# Substitutions in a nanobody against a ribonuclease P protein

The target is the ribonuclease P protein component from Bacteroidota.

Target sequence: MQKAERLSSKKEIALLFKAGQNFFIAPLQVIYLHNQNLSENLLQAAFTVSKRKMPLAVNRNRIKRLMREAYRLNNSELKALLLEKKIPLSVVFIYTGNNLTTFNEIENKFKLVLKRLHATFSSDK

Starting nanobody, numbered sequentially along the chain: QVQLVESGGALVQPGGSLRLSCAASGFTLRPNINRWYRQAPGKEREWVAGMGYDGDFKSYEDSVKGRFTISRDDARNTVYLQMNSLKPEDTAVYYCNVDIAPEYWGQGTQVTVSS

Structure prediction before any mutation:
Amino acid sequence: MQKAERLSSKKEIALLFKAGQNFFIAPLQVIYLHNQNLSENLLQAAFTVSKRKMPLAVNRNRIKRLMREAYRLNNSELKALLLEKKIPLSVVFIYTGNNLTTFNEIENKFKLVLKRLHATFSSDK
Amino acid sequence: QVQLVESGGALVQPGGSLRLSCAASGFTLRPNINRWYRQAPGKEREWVAGMGYDGDFKSYEDSVKGRFTISRDDARNTVYLQMNSLKPEDTAVYYCNVDIAPEYWGQGTQVTVSS
């Protein structure tokens, strides 16, 4: 994932918790914000895993890698929509599961989540 | 019917502590972002803290970082704001908030920090 597509600033992530909207498609919580402060990038994403539910760092890092890959492979329609409508979007994807999962399972959830985001911004003006 | 009810506001001395509570009914707090705001007299309402689905993911306004802690008791469907090292500038009405489309607010609870 390109550096410009990463949501890594503590300030930017805090803004999501301050003003973002959310939805939940288990095991993913999705927090998103139409962030007019983003000047160059139309879609920035962060990926997090609950430390409380998954205490071992190796397992959290594995889940994060699976999420990033699922996102990368499935985000092209959302990216195209946001570019067409000139909507800068910040998103954090939070894995809330207690256990490791397969790539296929997490990819299926990411398809649902990204389709939901696409539908949300297809209707907006 | 969705309802948020804040409690725990009081008059305290500078340096004191308070714990605010926000009890939710008609919906579950856990899958939603839970937020605290405050409004001082003559000022716009400002965000104070937010917490996501899992209690690990918390965010705070800069002026309260290290002094305030947001938390939630899922069994009681209640979100808390622990406020330590209180200052006169923390004087405000404190509100809890959830945006489940539509957005819901509590009635507020008054915190006054004064010698």

Every structure and binding outcome here is a computed prediction, not a measurement.

## Leucine in place of Ile33

In the binder's CDR1, Ile33 rests against target Asn22 and Ile31. The substitution is a predicted gain for binding. Leucine keeps those contacts, reaches target Phe17 and hydrogen-bonds through its backbone to target Asn22. Branching farther from the backbone probably suits this partly hydrophobic patch. This variant becomes the parent sequence.

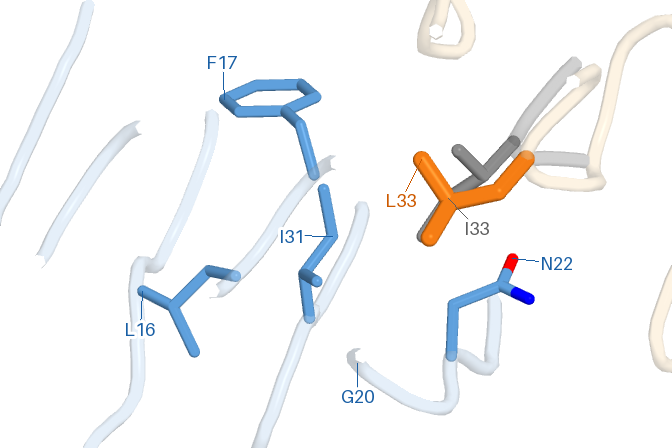
Leucine in place of Ile33 near target Phe17, Asn22 and Ile31, with the old side chain gray, the new orange and target residues blue. Throughout, dashed lines are the polar contacts of just the one model drawn; some don't hold up in repeat predictions, and the text doesn't count them.

## Methionine in place of Leu33, asparagine in place of Arg35, alanine in place of Gly52

Near Leu33, binder Arg35 hydrogen-bonds to the target backbone at Phe17, Lys18 and Gly20. Gly52, in CDR2, grazes target Phe17 and Gln29. Predicted binding worsens greatly, and no reliable pose emerges. Asparagine may be too short to replace arginine's bonds, though no substitution is isolated.

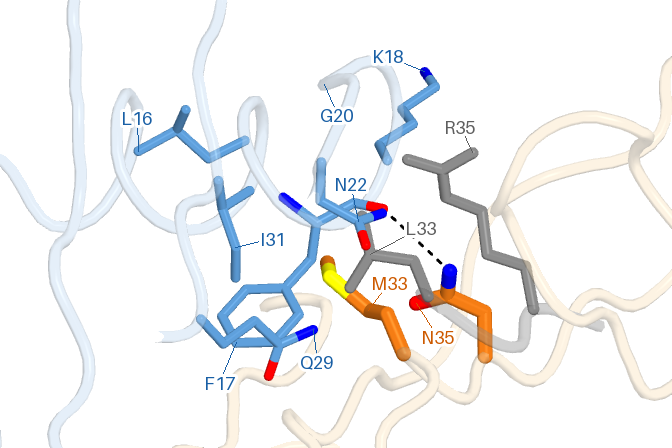
Methionine in place of Leu33 and asparagine in place of Arg35, near target Phe17, Lys18 and Asn22.

## Aspartate in place of Leu33 and Ser59, tryptophan in place of Tyr53

Binder Leu33 and Ser59 both touch target Phe17, while Tyr53 in CDR2 lies against target Phe24, Gln29 and Thr96. Modelled binding goes down sharply, leaving the pose uncertain. Carboxylates beside a hydrophobic ring could be costly, as could tryptophan's bulk.

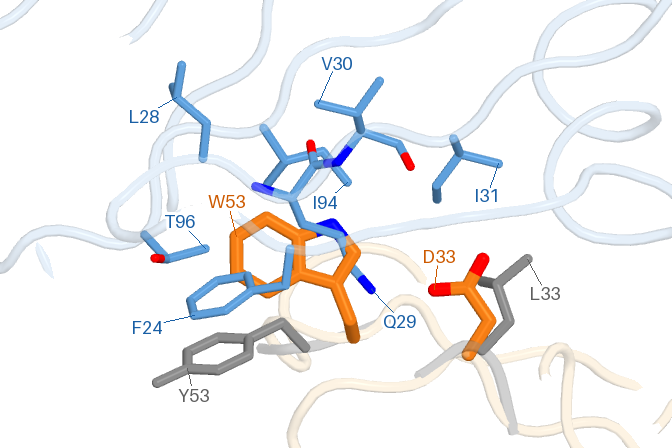
Aspartate in place of Leu33 and tryptophan in place of Tyr53, overlaid on the parent's pose near target Phe24, Gln29 and Ile31.

## Leucine in place of Asp54

Asp54, in CDR2, forms salt bridges with target Arg52 and Lys53. The predicted consequence is greatly weakened binding, without a dependable pose. Leucine cannot pair with these charges, and this particular parent may rely on that pairing.

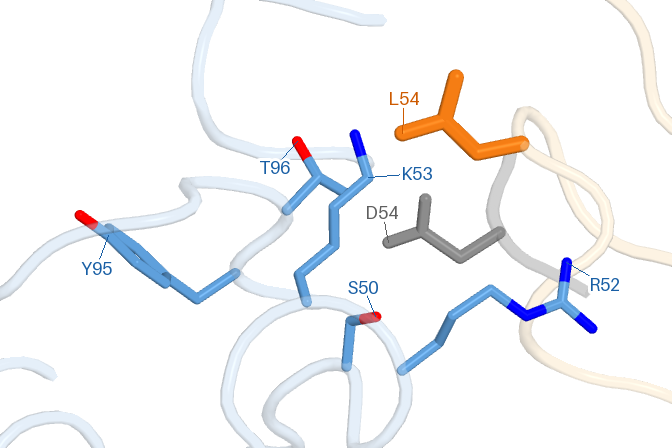
Leucine in place of Asp54, near target Ser50, Arg52 and Lys53.

## Aspartate in place of Asn32, arginine in place of Gly52

Binder Asn32 brushes target Asn22 and Gln29, and binder Gly52 sits close to target Phe17. The pair is a large predicted loss for binding. No trustworthy pose results; arginine may crowd the site, but the new aspartate could also contribute.

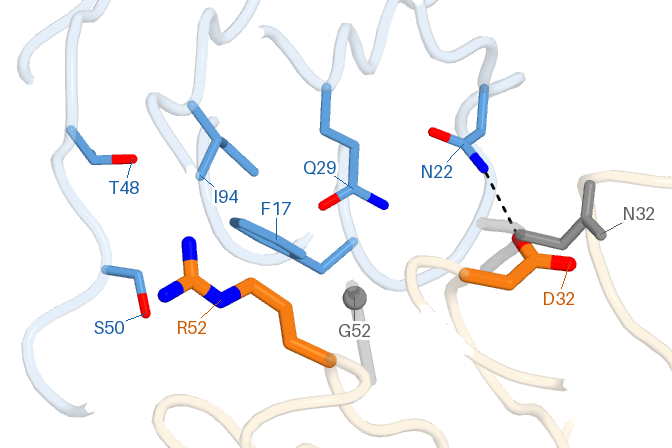
Arginine in place of Gly52 and aspartate in place of Asn32, near target Phe17, Asn22 and Gln29.

## Leucine in place of Asp54, tryptophan in place of Asp99

Binder Asp54 pairs with target Arg52 and Lys53, while Asp99 in CDR3 only skims target Gln21 and Asn22. Computed binding worsens greatly, and the pose is unresolved. Leucine alone does similar damage, so tryptophan's share is unknown.

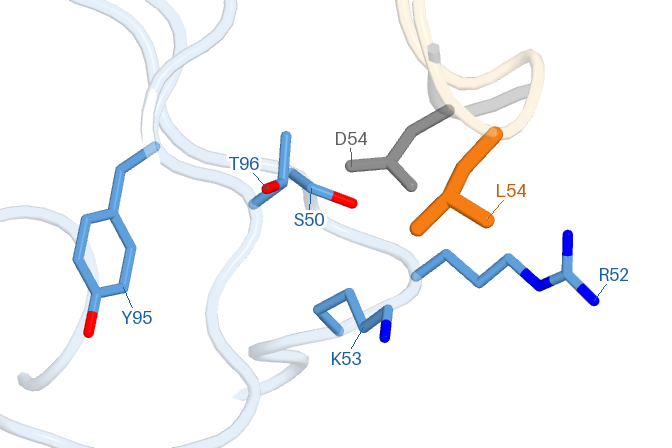
Leucine in place of Asp54, beside target Arg52, Lys53 and Thr96.

## Proline in place of Gly55, asparagine in place of Glu103

Gly55 in CDR2 lightly touches target Arg52, and Glu103 in CDR3 has no lasting target contact. Predicted binding goes up. The contacts are essentially unchanged and do not explain why. Proline might stiffen the loop, but either substitution could be responsible. Both enter the parent sequence.

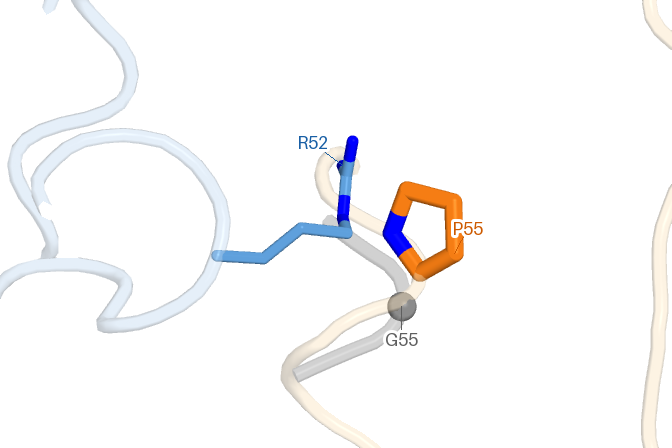
Proline in place of Gly55, beside target Arg52.

## Asparagine in place of Pro31, alanine in place of Gly52 and Tyr53

Binder Pro31 and Tyr53 lean on target Phe24, the tyrosine also meets target Thr96, and binder Gly52 grazes target Phe17. The modelled consequence is strengthened binding.

Asn31 keeps the contact with target Phe24, Ala52 settles against target Phe17, and Ala53 gives up tyrosine's packing but retains its backbone hydrogen bond to target Gln29. Elsewhere, binder Pro55 now presses on target Arg52, and binder Asp99 meets target Gln21 and bonds backbone to backbone with target Asn22. The loops may seat more closely, although no single substitution can take the credit. All three join the parent sequence.

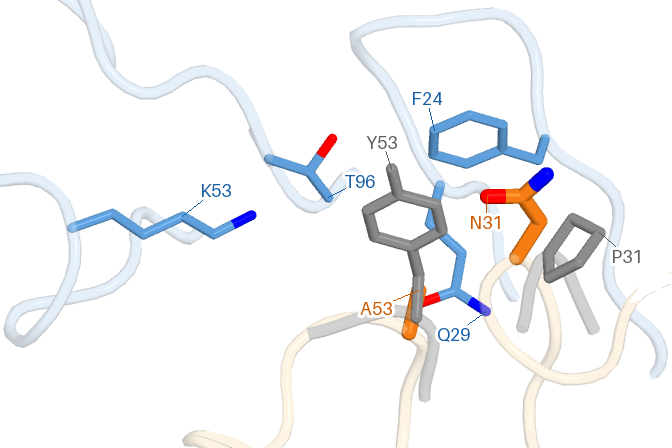
Alanine in place of Tyr53 and asparagine in place of Pro31, near target Phe24, Gln29 and Thr96.

## Methionine in place of Asn34, tryptophan in place of Asp99

Asn34 in CDR1 makes no regular target contact, whereas binder Asp99 engages target Gln21 and Asn22. The pair is a predicted loss for binding. Methionine finds no partner, and tryptophan still touches Gln21 but loses the hydrogen bonding to Asn22, a plausible cause.

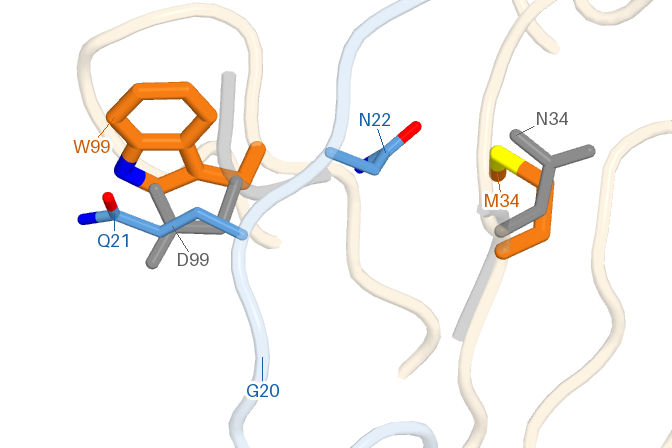
Tryptophan in place of Asp99 and methionine in place of Asn34, near target Gln21 and Asn22.

## Leucine in place of Asp54, threonine in place of Lys58

Binder Asp54 now hydrogen-bonds to target Ser50 and pairs with target Arg52; binder Lys58 has no consistent contact. Predicted binding holds, and the parent sequence stays. Leucine lies against target Lys53 and Thr96, perhaps offsetting the lost polar bonds. Its new tolerance could reflect the changed parent or the threonine, which makes no stable contact itself.

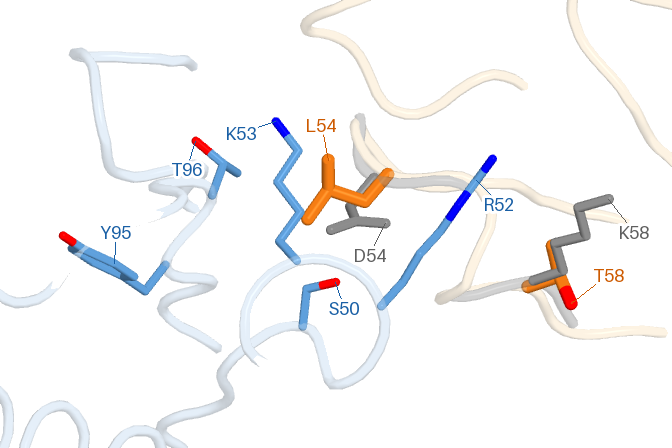
Leucine in place of Asp54 and threonine in place of Lys58, with target Ser50, Lys53 and Thr96.

## Tryptophan in place of Asp99

Binder Asp99 rests on target Gln21 and pairs with the backbone of target Asn22. Computed binding goes down. Tryptophan keeps some hydrogen bonding to Asn22, but the bond between backbones disappears, and binder Arg35 loses touch with target Ala19. The bulky ring probably shifts CDR3.

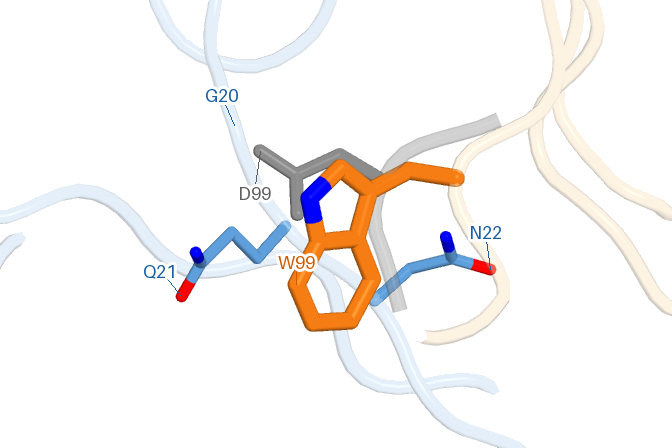
Tryptophan in place of Asp99, beside target Gly20, Gln21 and Asn22.

## Methionine in place of Asn34, leucine in place of Asp54

Binder Asn34 has no steady partner, while binder Asp54 engages target Ser50 and Arg52. The expected consequence is weakened binding. Leucine again meets target Lys53 and Thr96, and binder Asp56 stops packing against target Arg52. Since this parent tolerates leucine alongside Thr58, either methionine or the absence of that threonine may matter.

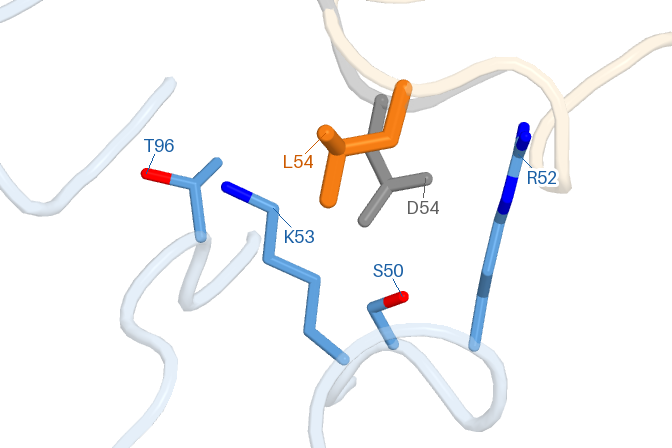
Leucine in place of Asp54, among target Ser50, Arg52, Lys53 and Thr96.

## Tryptophan in place of Asp99, arginine in place of Ile100

In CDR3, Asp99 bonds to target Asn22, which Ile100 only brushes. These substitutions are a modelled loss for binding. Arginine finds no lasting partner, the backbone pairing with Asn22 goes, and binder Asp54 loses its salt bridge. Tryptophan alone could account for the decline.

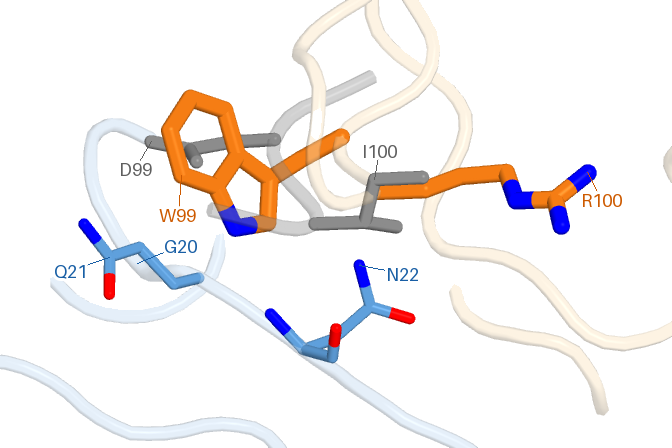
Tryptophan in place of Asp99 and arginine in place of Ile100, near target Gln21 and Asn22.

## Isoleucine in place of Phe57

Phe57 in CDR2 nestles among target Phe17, Thr48, Val49, Ser50 and Ile94. Predicted binding holds, and the parent sequence is unchanged. Isoleucine retains only the Phe17 contact, and binder Asp56 loses its bonds to the target backbone. The contacts do not explain why this costs so little.

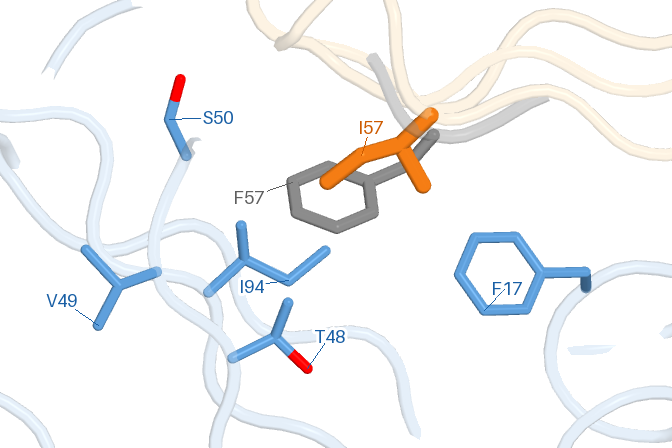
Isoleucine in place of Phe57, near target Phe17, Thr48 and Ile94.

## Phenylalanine in place of Asn32, asparagine in place of Asp54, tyrosine in place of Asp99

Binder Asn32 skims target Asn22, while the two aspartates engage target Arg52 and Asn22, respectively. Modelled binding goes down steeply. Phenylalanine makes only glancing contacts, asparagine trades the salt bridge for a bond to the backbone of target Val49, and tyrosine loses the backbone pairing with Asn22. Binder Arg35 also loses packing, so several disturbances probably add up.

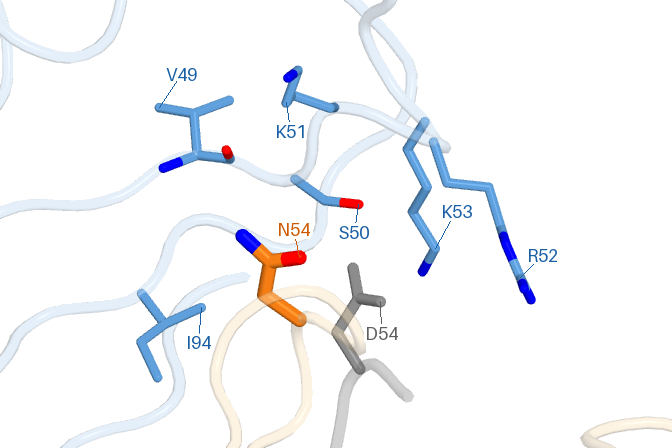
Asparagine in place of Asp54, near target Val49, Ser50 and Arg52.

## Leucine in place of Asp54, isoleucine in place of Phe57, threonine in place of Lys58

In CDR2, Asp54 bonds to target Ser50 and Arg52, Phe57 fills the patch beside target Phe17, and Lys58 lacks a steady contact. The combination is predicted to be binding-neutral and is not kept. Leucine meets target Ser50, Lys53 and Thr96, isoleucine touches target Phe17 and Ile94, and threonine grazes Phe17. New packing may balance the lost interactions.

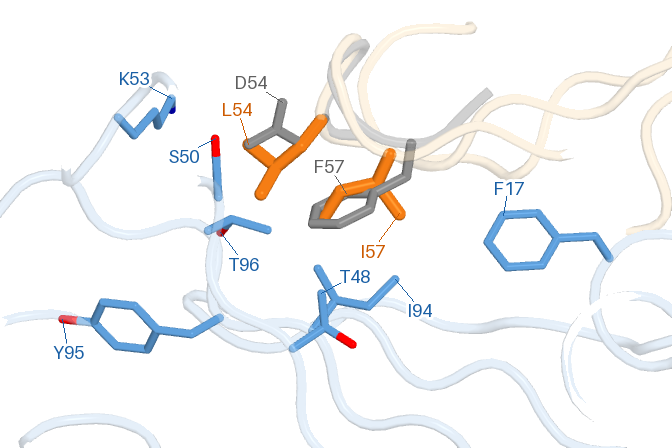
Isoleucine in place of Phe57 and leucine in place of Asp54, near target Phe17, Lys53 and Ile94.

## What this target wants from a binder

The best design carries Asn31, Leu33, Ala52, Ala53, Pro55 and Asn103. Its predicted binding is far better than the starting nanobody's, with moderate confidence in the modelled interface.

Final sequence: QVQLVESGGALVQPGGSLRLSCAASGFTLRNNLNRWYRQAPGKEREWVAGMAADPDFKSYEDSVKGRFTISRDDARNTVYLQMNSLKPEDTAVYYCNVDIAPNYWGQGTQVTVSS

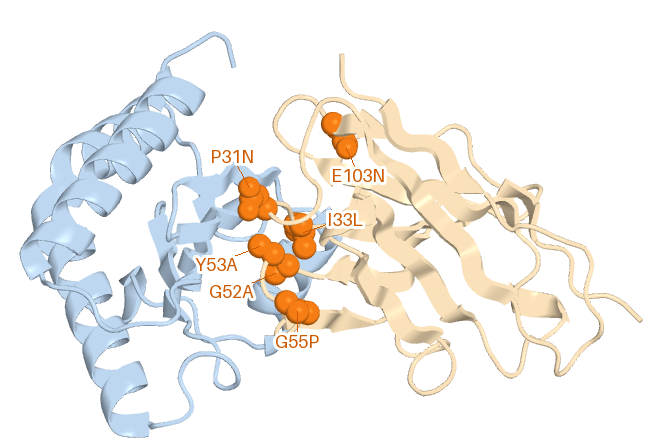
The whole final complex, with the target pale blue, the binder pale orange and side chains that differ from the start as orange spheres.

The predictions favor hydrophobic packing around target Phe17. Leucine at binder position 33 is the only gain isolated by a single substitution. Ala52 touches the same ring, and position 57 accepts phenylalanine or isoleucine. Alanine suffices at 53 and proline fits at 55, though each arrives with other substitutions.

Around this patch, the favored design hydrogen-bonds to the target backbone. Binder Arg35 and Tyr37 engage the stretch around target Lys18, binder Asp56 holds target Lys51 and Arg52, and binder Asp99 pairs with target Asn22. Aspartate at 54 complements target Arg52; leucine there is tolerated only in the later parent alongside Thr58.

The predictions disfavor large aromatic side chains at binder position 99, most clearly tryptophan. Aspartate beside target Phe17, arginine at 52, methionine at 34 and a shorter side chain at 35 also warrant caution, although that evidence comes only from combined substitutions.